# Reading substitutions in a minibinder against KdsC

How do you grip a surface that mixes strand backbone, greasy side chains and carboxylates? Backbone wants hydrogen-bond partners, hydrocarbon wants close-fitting cover, and charges are costly to bury unpaired. That is the problem at this site on the bacterial enzyme 3-deoxy-D-manno-octulosonate 8-phosphate phosphatase, KdsC.

Target sequence: MSEINLLILDFDGVLTDNKVYVFEDGREAVVCHRGDGWGIRMLQSAGIEVIILSTETNAVVSARAEKLNVTCIQGCEDKASAVQSIIDTRSIGPDQIMYVGNDTNDIDAMKLVGHRVAPADAHPQIRAIATIVTDAFGGQGVVRELADLLLT

Starting 64-residue binder: QKRKRVKLRALKKAKRYAKKNGLHKEFRKFLRVFLKEVAKNGGVEYTAEEVIKAFKKFLKELSQ

In silico complex, binder last:
């Protein structure tokens, strides 16, 4: 069974445009694309699990994950170790995993999976190791684009 | 080490070719095989024409 069963998403620069509103009291806000919410529902309905994996500790990540009904692993300083743990504990092969990464802290994690996706505006090193480069920029419907390709 | 990759627009163009020719179901089977091969191998970026060529080869193999 060589089908994609798991989609791992970085948050910033994938589900967002990598920009943040910063308020004087230190609160932060980000902008997410409604199409990605629809894309995630499409993937879940097709039996593909979706996980957000982020180094960020800010509550906007978990709030978005909760809204989308997806597993959120945040505050993750070693994304590669998290991905390796998923592989080991779930007994799934790298060719069943798709990872969408944006920046250099994704490199080692992306090398552990078979399907490496870069948004069009991802860091050059991410685009260099990607197997798929989206047309969309981060925060501009990357996941919807993938869902449309894979499921329709 | 060279990495094979594909831009989504190339896959979309090949998908449109397949739909135009009544081969949508075959293209979905091809896509799973093709993405697995892209994931395993290094090389240069696939153009839309190269994706379509690979799809035609896949169709030929199915008919055998």
């Amino acid at each position: 069974m060589s089908e994609i069963n798991l989609l791992i998403l970085d948050f910033d620069g994938v589900l967002t445009d990598n920009k943040v509103y910063v308020f004087e009291d230190g609160r932060e806000a980000v902008v997410c694309h409604r199409g990605d919410g629809w894309g995630i529902r499409m993937l879940q309905s097709a039996g593909i699990e979706v996980i957000i994996l982020s180094t960020e500790t800010n509550a906007v990540v978990s709030a978005r994950a909760e809204k989308l009904n997806v597993t959120c692993i945040q505050g993750c300083e070693d994304k590669a170790s998290a991905v390796q743990s998923i592989i080991d504990t779930r007994s799934i092969g790298p060719d069943q995993i798709m990872y969408v990464g944006n920046d250099t802290n994704d490199i080692d994690a992306m090398k552990l999976v078979g399907h490496r996706v870069a948004p069009a505006d991802a860091h050059p090193q991410i685009r260099a190791i990607a197997t798929i480069v989206t047309d969309a920029f981060g925060g501009q419907g990357v996941v919807r684009e993938l869902a449309d390709l894979l499921l329709t | 080490q060279k990495r094979k990759r594909v831009k989504l627009r190339a896959l979309k163009k090949a998908k449109r070719y397949a739909k135009k020719n009544g081969l949508h179901k075959e293209f979905r089977k091809f896509l799973r095989v093709f993405l697995k091969e892209v994931a395993k191998n290094g090389g240069v970026e696939y153009t839309a024409e190269e994706v379509i060529k690979a799809f035609k080869k896949f169709l030929k193999e199915l008919s055998q």

The structures and binding effects here are a prediction model's best guesses, and none has been measured. Each mutant is compared with its parent, the best design up to that point.

## R5D and L31Y

Binder R5, in the N-terminal loop, hydrogen-bonds to target R127's backbone and lies against T131 and V133. Binder L31, in helix 2, touches target L149. Together, the substitutions likely make a looser binder. The model cannot place this mutant reliably, so neither the charge reversal nor the larger ring can be singled out.

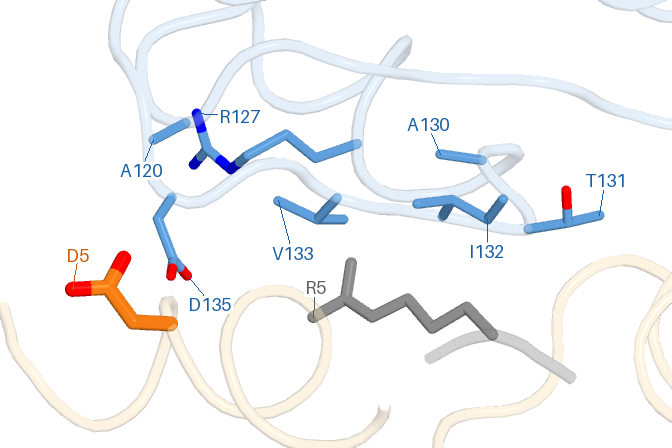
R5D overlaid on the parent's pose near target R127, T131 and V133, with the old side chain gray, the new one orange and target residues blue. Throughout, dashed lines are the polar contacts of just the one model drawn; the discussion ignores those that don't recur across predictions.

## K4G and L8M

Binder K4, in the loop, grazes target A130 and T131. L8, in helix 1, contacts target I132, T134, E145 and L149, and forms a backbone hydrogen bond with V133. The pair is predicted to enhance affinity greatly and becomes the parent.

M8 keeps that bond and trades target I132 for D135, while binder L11 picks up I132. Binder R3 reaches target R116, though R5, R9 and A39 lose some packing. Flexible methionine may fit better, or glycine may ease the loop's shape.

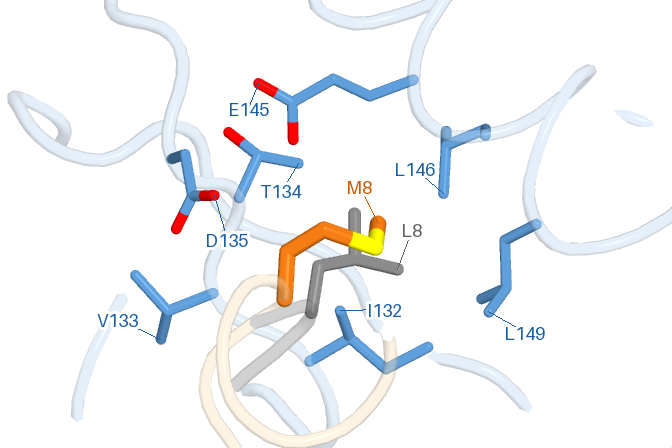
L8M among target I132, V133, T134, D135, E145 and L149.

## V6R and R9H

Binder V6 pairs its backbone with target T131 and V133, and R9, in helix 1, has a backbone hydrogen bond to target D135. The mutant is modelled as a badly compromised binder, with no reliable docking position. Losing strand-friendly valine could disturb the pairing, as could losing a positive charge near D135.

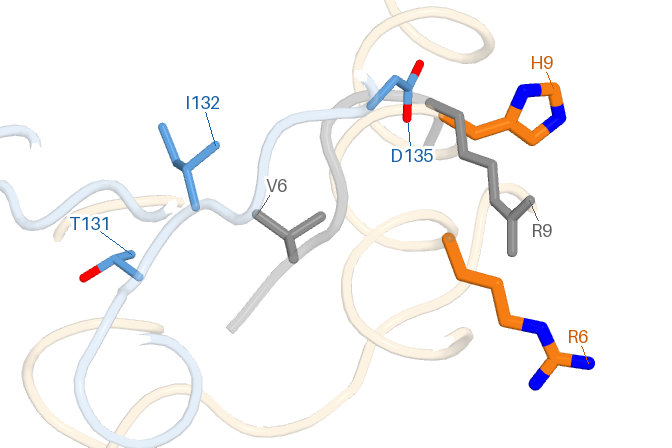
V6R and R9H overlaid on the parent's pose beside target T131, I132 and D135.

## R5Q and H24T

Binder R5 bonds to target R127's backbone and touches T131, while H24, in helix 2, bonds to target T152's backbone. These substitutions strongly favor predicted binding, and both carry forward.

Q5 hydrogen-bonds to the backbone of target R127 and A130 and rests on V133, while T24 only brushes T152. Binder R3 and K7 gain contact with target T131 and V133, respectively. Glutamine's amide plausibly suits the exposed backbone, but its contribution is not isolated.

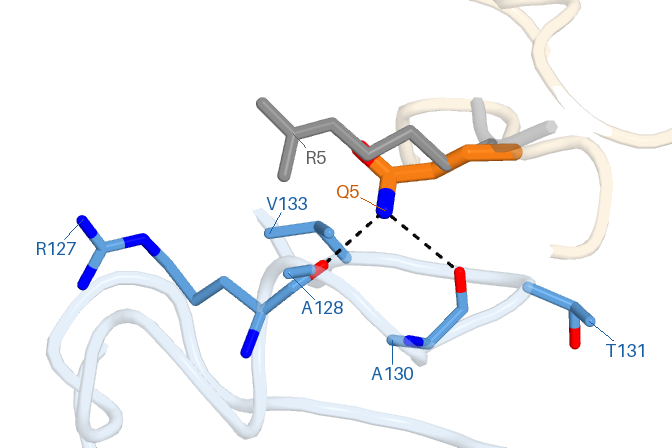
R5Q beside target R127, A130, T131 and V133.

## V38L

Binder V38, in helix 2, hardly reaches target T131. Leucine likely makes binding neither tighter nor looser. It does settle against T131, but that extra contact apparently adds little, and the parent keeps valine.

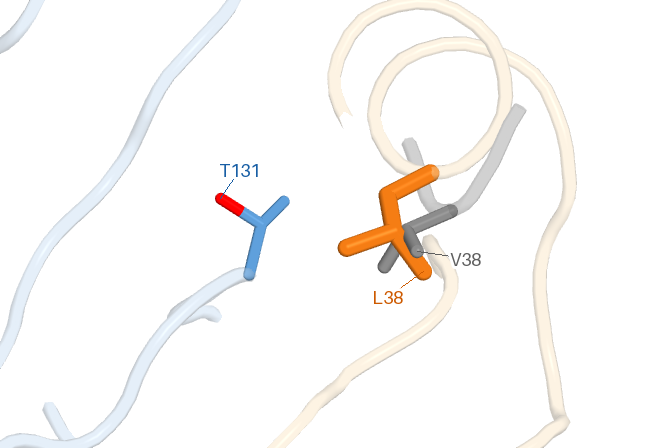
V38L next to target T131.

## G4T and R28T

Binder G4 skims target A130 and T131, and R28, in helix 2, lies against target L151. The pair is predicted to reduce affinity sharply.

T4 skims the same residues, T28 only grazes target L150, and binder R3 leaves target R116 and T131. Threonine may be too short at 28, too restrictive in the loop, or both.

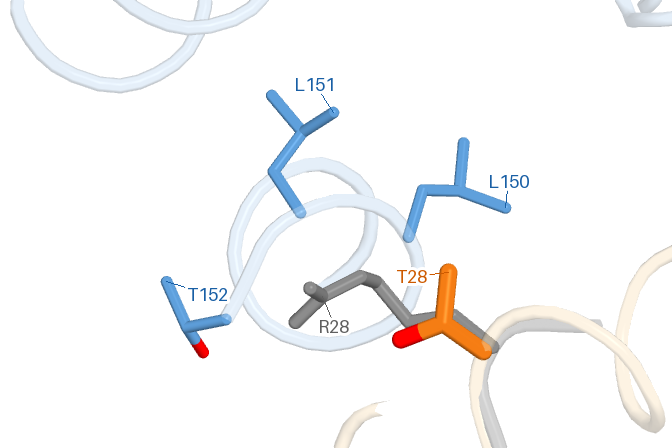
R28T near target L150, L151 and T152.

## K12R and K15R

In helix 1, binder K12 forms salt bridges with target D135 and E145, while K15 hydrogen-bonds to target D148's backbone and to T152. The mutant comes out as a much poorer binder in the model. Both arginines keep those interactions, so the contacts do not explain the drop.

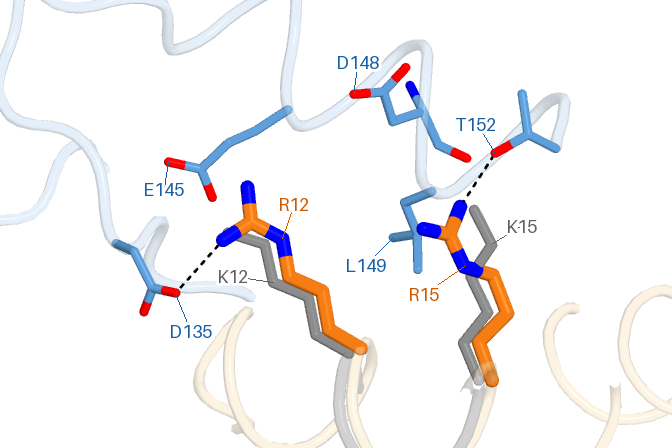
K12R and K15R facing target D135, E145, D148 and T152.

## M8K and R9K

Binder M8 sits against target T134, D135, E145 and L149, and R9 has its backbone bond to D135. These substitutions strongly disfavor predicted binding, and no dependable pose emerges. Putting a charge where methionine covers L149 is a plausible cause, though R9K may contribute.

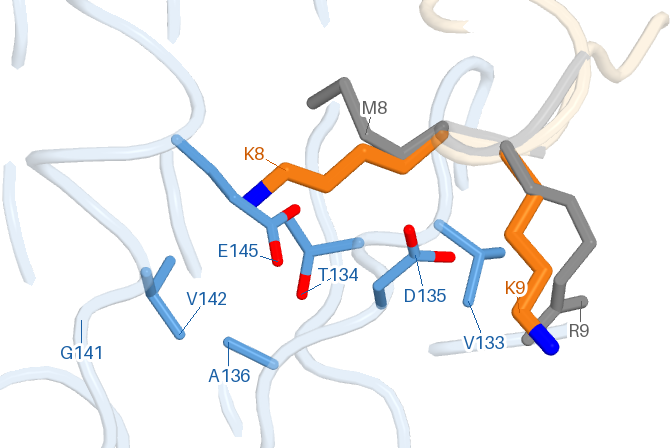
M8K and R9K overlaid on the parent's pose near target V133, T134, D135 and E145.

## T24A

Binder T24 has only glancing contact with target T152. Alanine likely leaves binding as tight as the parent's. A24 makes no lasting target contact, suggesting that threonine's hydroxyl contributes little. The parent retains T24.

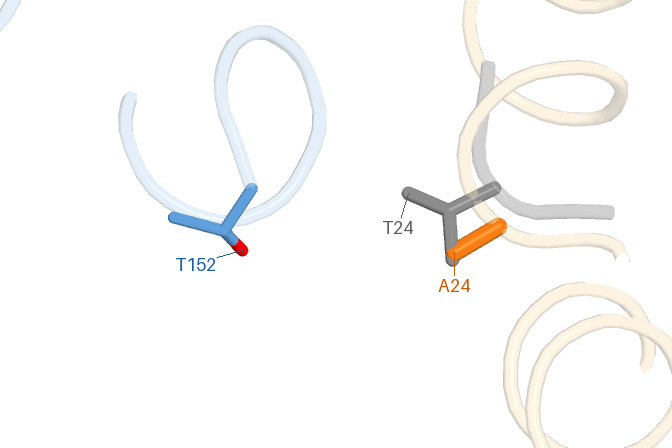
T24A near target T152.

## L35Q

Binder L35, in helix 2, rests against target I132. Glutamine is predicted to cut affinity substantially. Q35 touches both I132 and H115, while binder R32 loses target M1. The likely cost is placing a polar amide against isoleucine, which cannot hydrogen-bond with it through its side chain.

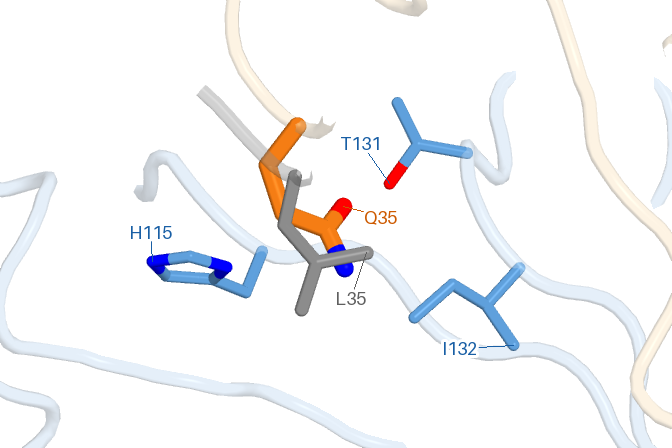
L35Q beside target H115, T131 and I132.

## G4M and K12Y

Binder G4 lies at the edge of target A130 and T131, and K12 bridges target D135 and E145. This mutant is modelled as severely weakened, and its placement is uncertain. Tyrosine cannot form those salt bridges, a likely penalty, but replacing the loop glycine could also matter.

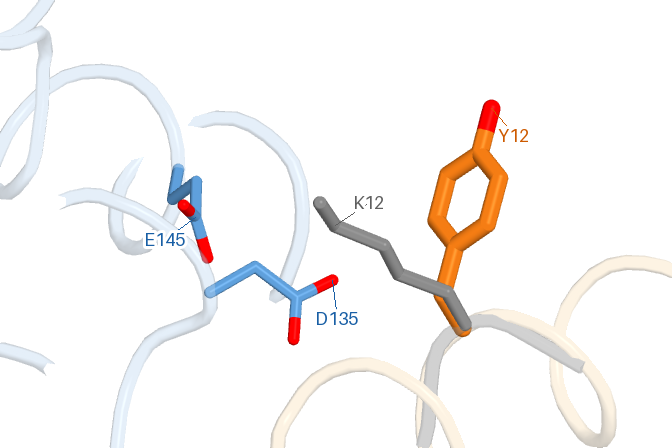
K12Y with target D135 and E145.

## K7F and R32N

Binder K7 touches target V133, and R32, in helix 2, touches target M1 and E3. The pair disfavors binding in the prediction.

F7 moves to target I132, and N32 scarcely reaches E3. Binder G4 gains backbone pairing with target V133, M8 reaches I132 and A39 reaches G114, while binder R3 loses its contacts. This suggests a less favorable loop arrangement, though the shorter side chain at 32 may share the blame.

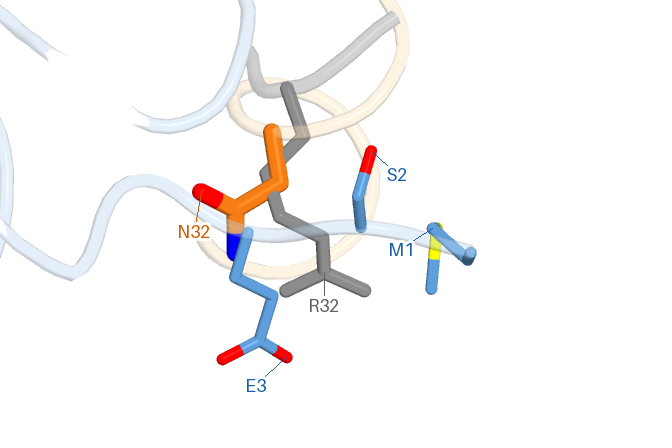
R32N near target M1, S2 and E3.

## R3P and Q5R

Binder R3 touches target T131 and R116, despite the latter's matching charge. Q5 bonds to the backbone of target R127 and A130. The substitutions likely leave binding about as tight, so the parent stays.

P3 contacts target I129 and T131. R5 keeps the R127 bond but not the A130 one, and binder K7 leaves target V133. Relief of charge repulsion may offset these losses.

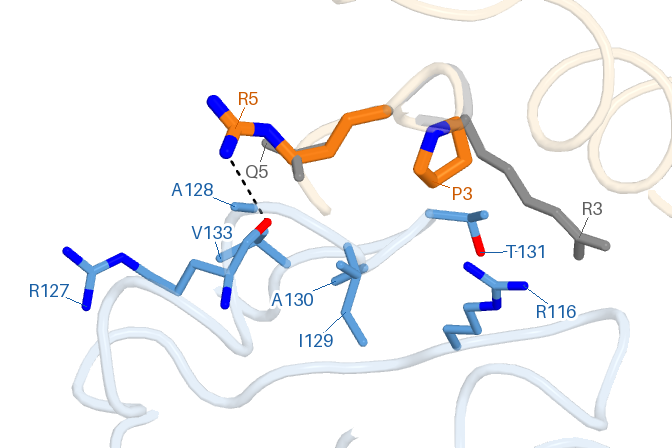
R3P and Q5R near target R116, R127, I129, A130 and T131.

## A39F

Binder A39, in helix 2, only just reaches target G114 and T131. Phenylalanine is predicted to enhance affinity and joins the parent.

F39 lies against G114, and binder R3 stops packing against target R116. Glycine has no side chain, so it probably leaves room for a flat ring to cover the backbone.

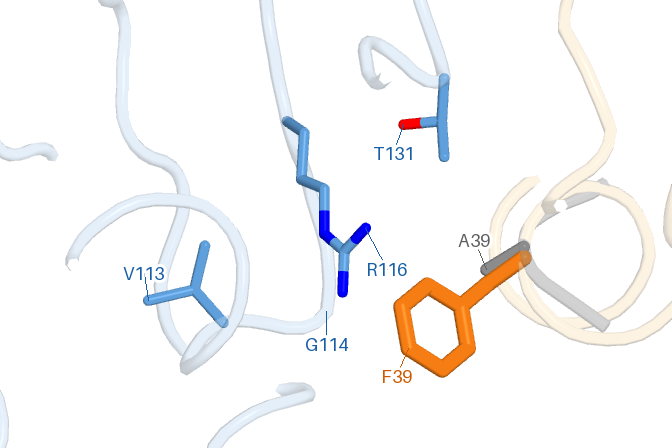
A39F near target V113, G114, R116 and T131.

## F27Y and F39A

Binder F27, in helix 2, has no persistent target contact, while F39 covers target G114. The mutant is modelled as a weaker binder.

Y27 also stays off the target, A39 hardly reaches G114, and binder L35 loses target H115. Removing the ring is the likely cause, since adding it alone helped.

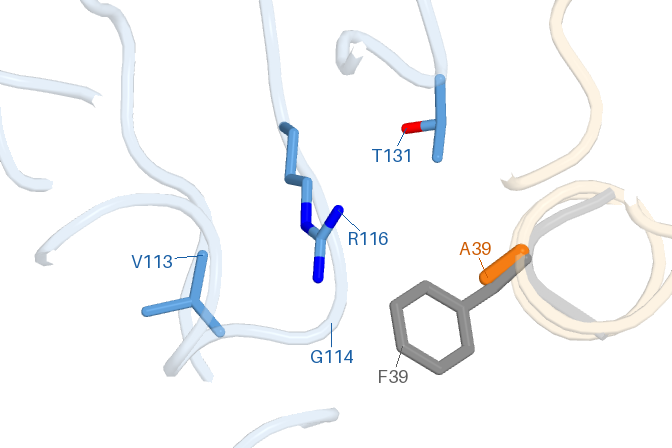
F39A near target V113, G114, R116 and T131.

## F27Y and R32F

Binder F27 sits away from the target, and R32 forms a salt bridge with target E3. These substitutions have a neutral influence on predicted binding and are not carried forward.

Y27 again makes no lasting contact. F32 touches target E3, I4 and L150, and binder L31 gains L150, so hydrophobic packing may compensate for the lost salt bridge.

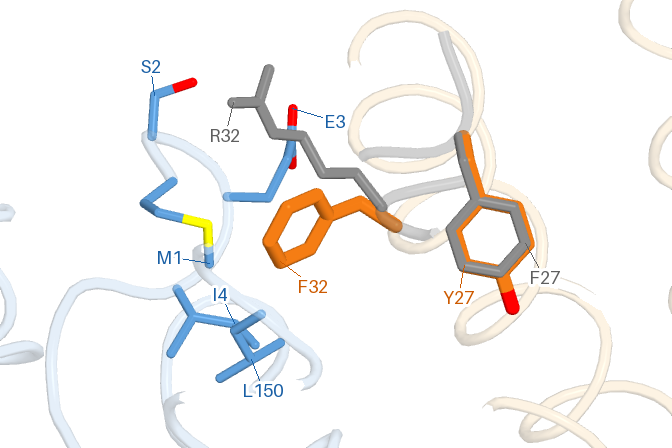
F27Y and R32F, with target E3, I4 and L150.

## L31M

Binder L31 leans on target L149. Methionine likely makes a far looser binder. M31 still touches L149, although binder L35 loses target H115. The contacts explain little here, but branched leucine may brace this patch better, which would also fit the result with tyrosine.

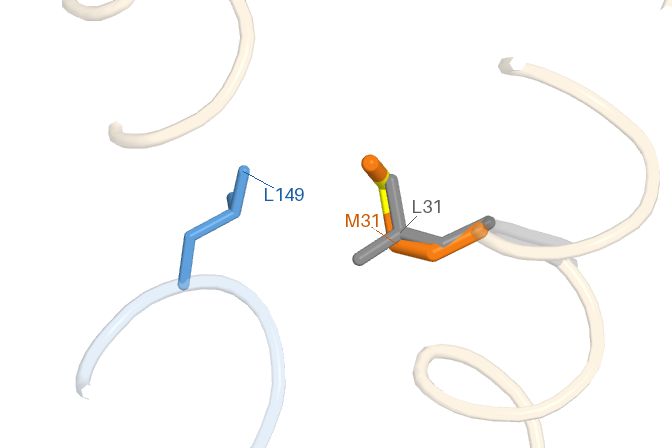
L31M beside target L149.

## What KdsC wants from a binder

The best design carries K4G, R5Q, L8M, H24T and A39F, and is predicted to bind far better than the start, with a confidently modelled interface.

Final sequence: QKRGQVKMRALKKAKRYAKKNGLTKEFRKFLRVFLKEVFKNGGVEYTAEEVIKAFKKFLKELSQ

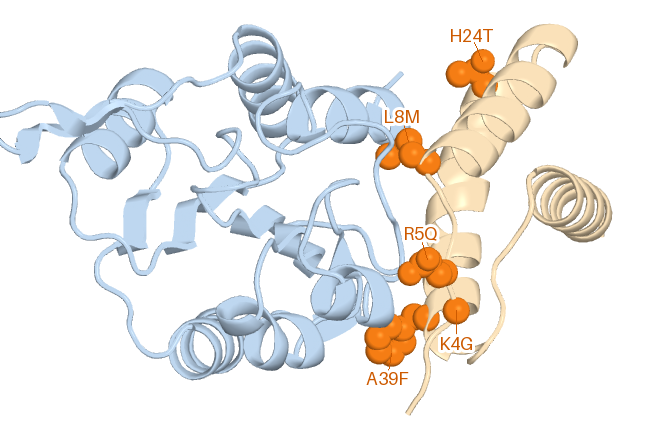
The final complex, with the target pale blue, the binder pale orange and side chains that differ from the start as orange spheres.

The predictions favor a binder that pairs its backbone with target T131 and V133 through V6 and M8, and covers the hydrophobic patch at target I132 and L149 with M8, L11, L31 and L35. The evidence is clearest for leucine at binder positions 31 and 35, and for phenylalanine at 39 over target G114.

Around that core, they favor binder K12 between target D135 and E145, K15 by the target's C-terminus, G4 and Q5 in the loop, and a long side chain at 28, although these preferences come from paired substitutions. Binder positions 24 and 38 tolerate modest changes, and 32 appears to accept arginine or phenylalanine.

Avoid polar or charged groups on the hydrophobic patch, and do not assume that a conservative swap is harmless: L31M and the K12R/K15R pair keep their own contacts yet lose much predicted affinity.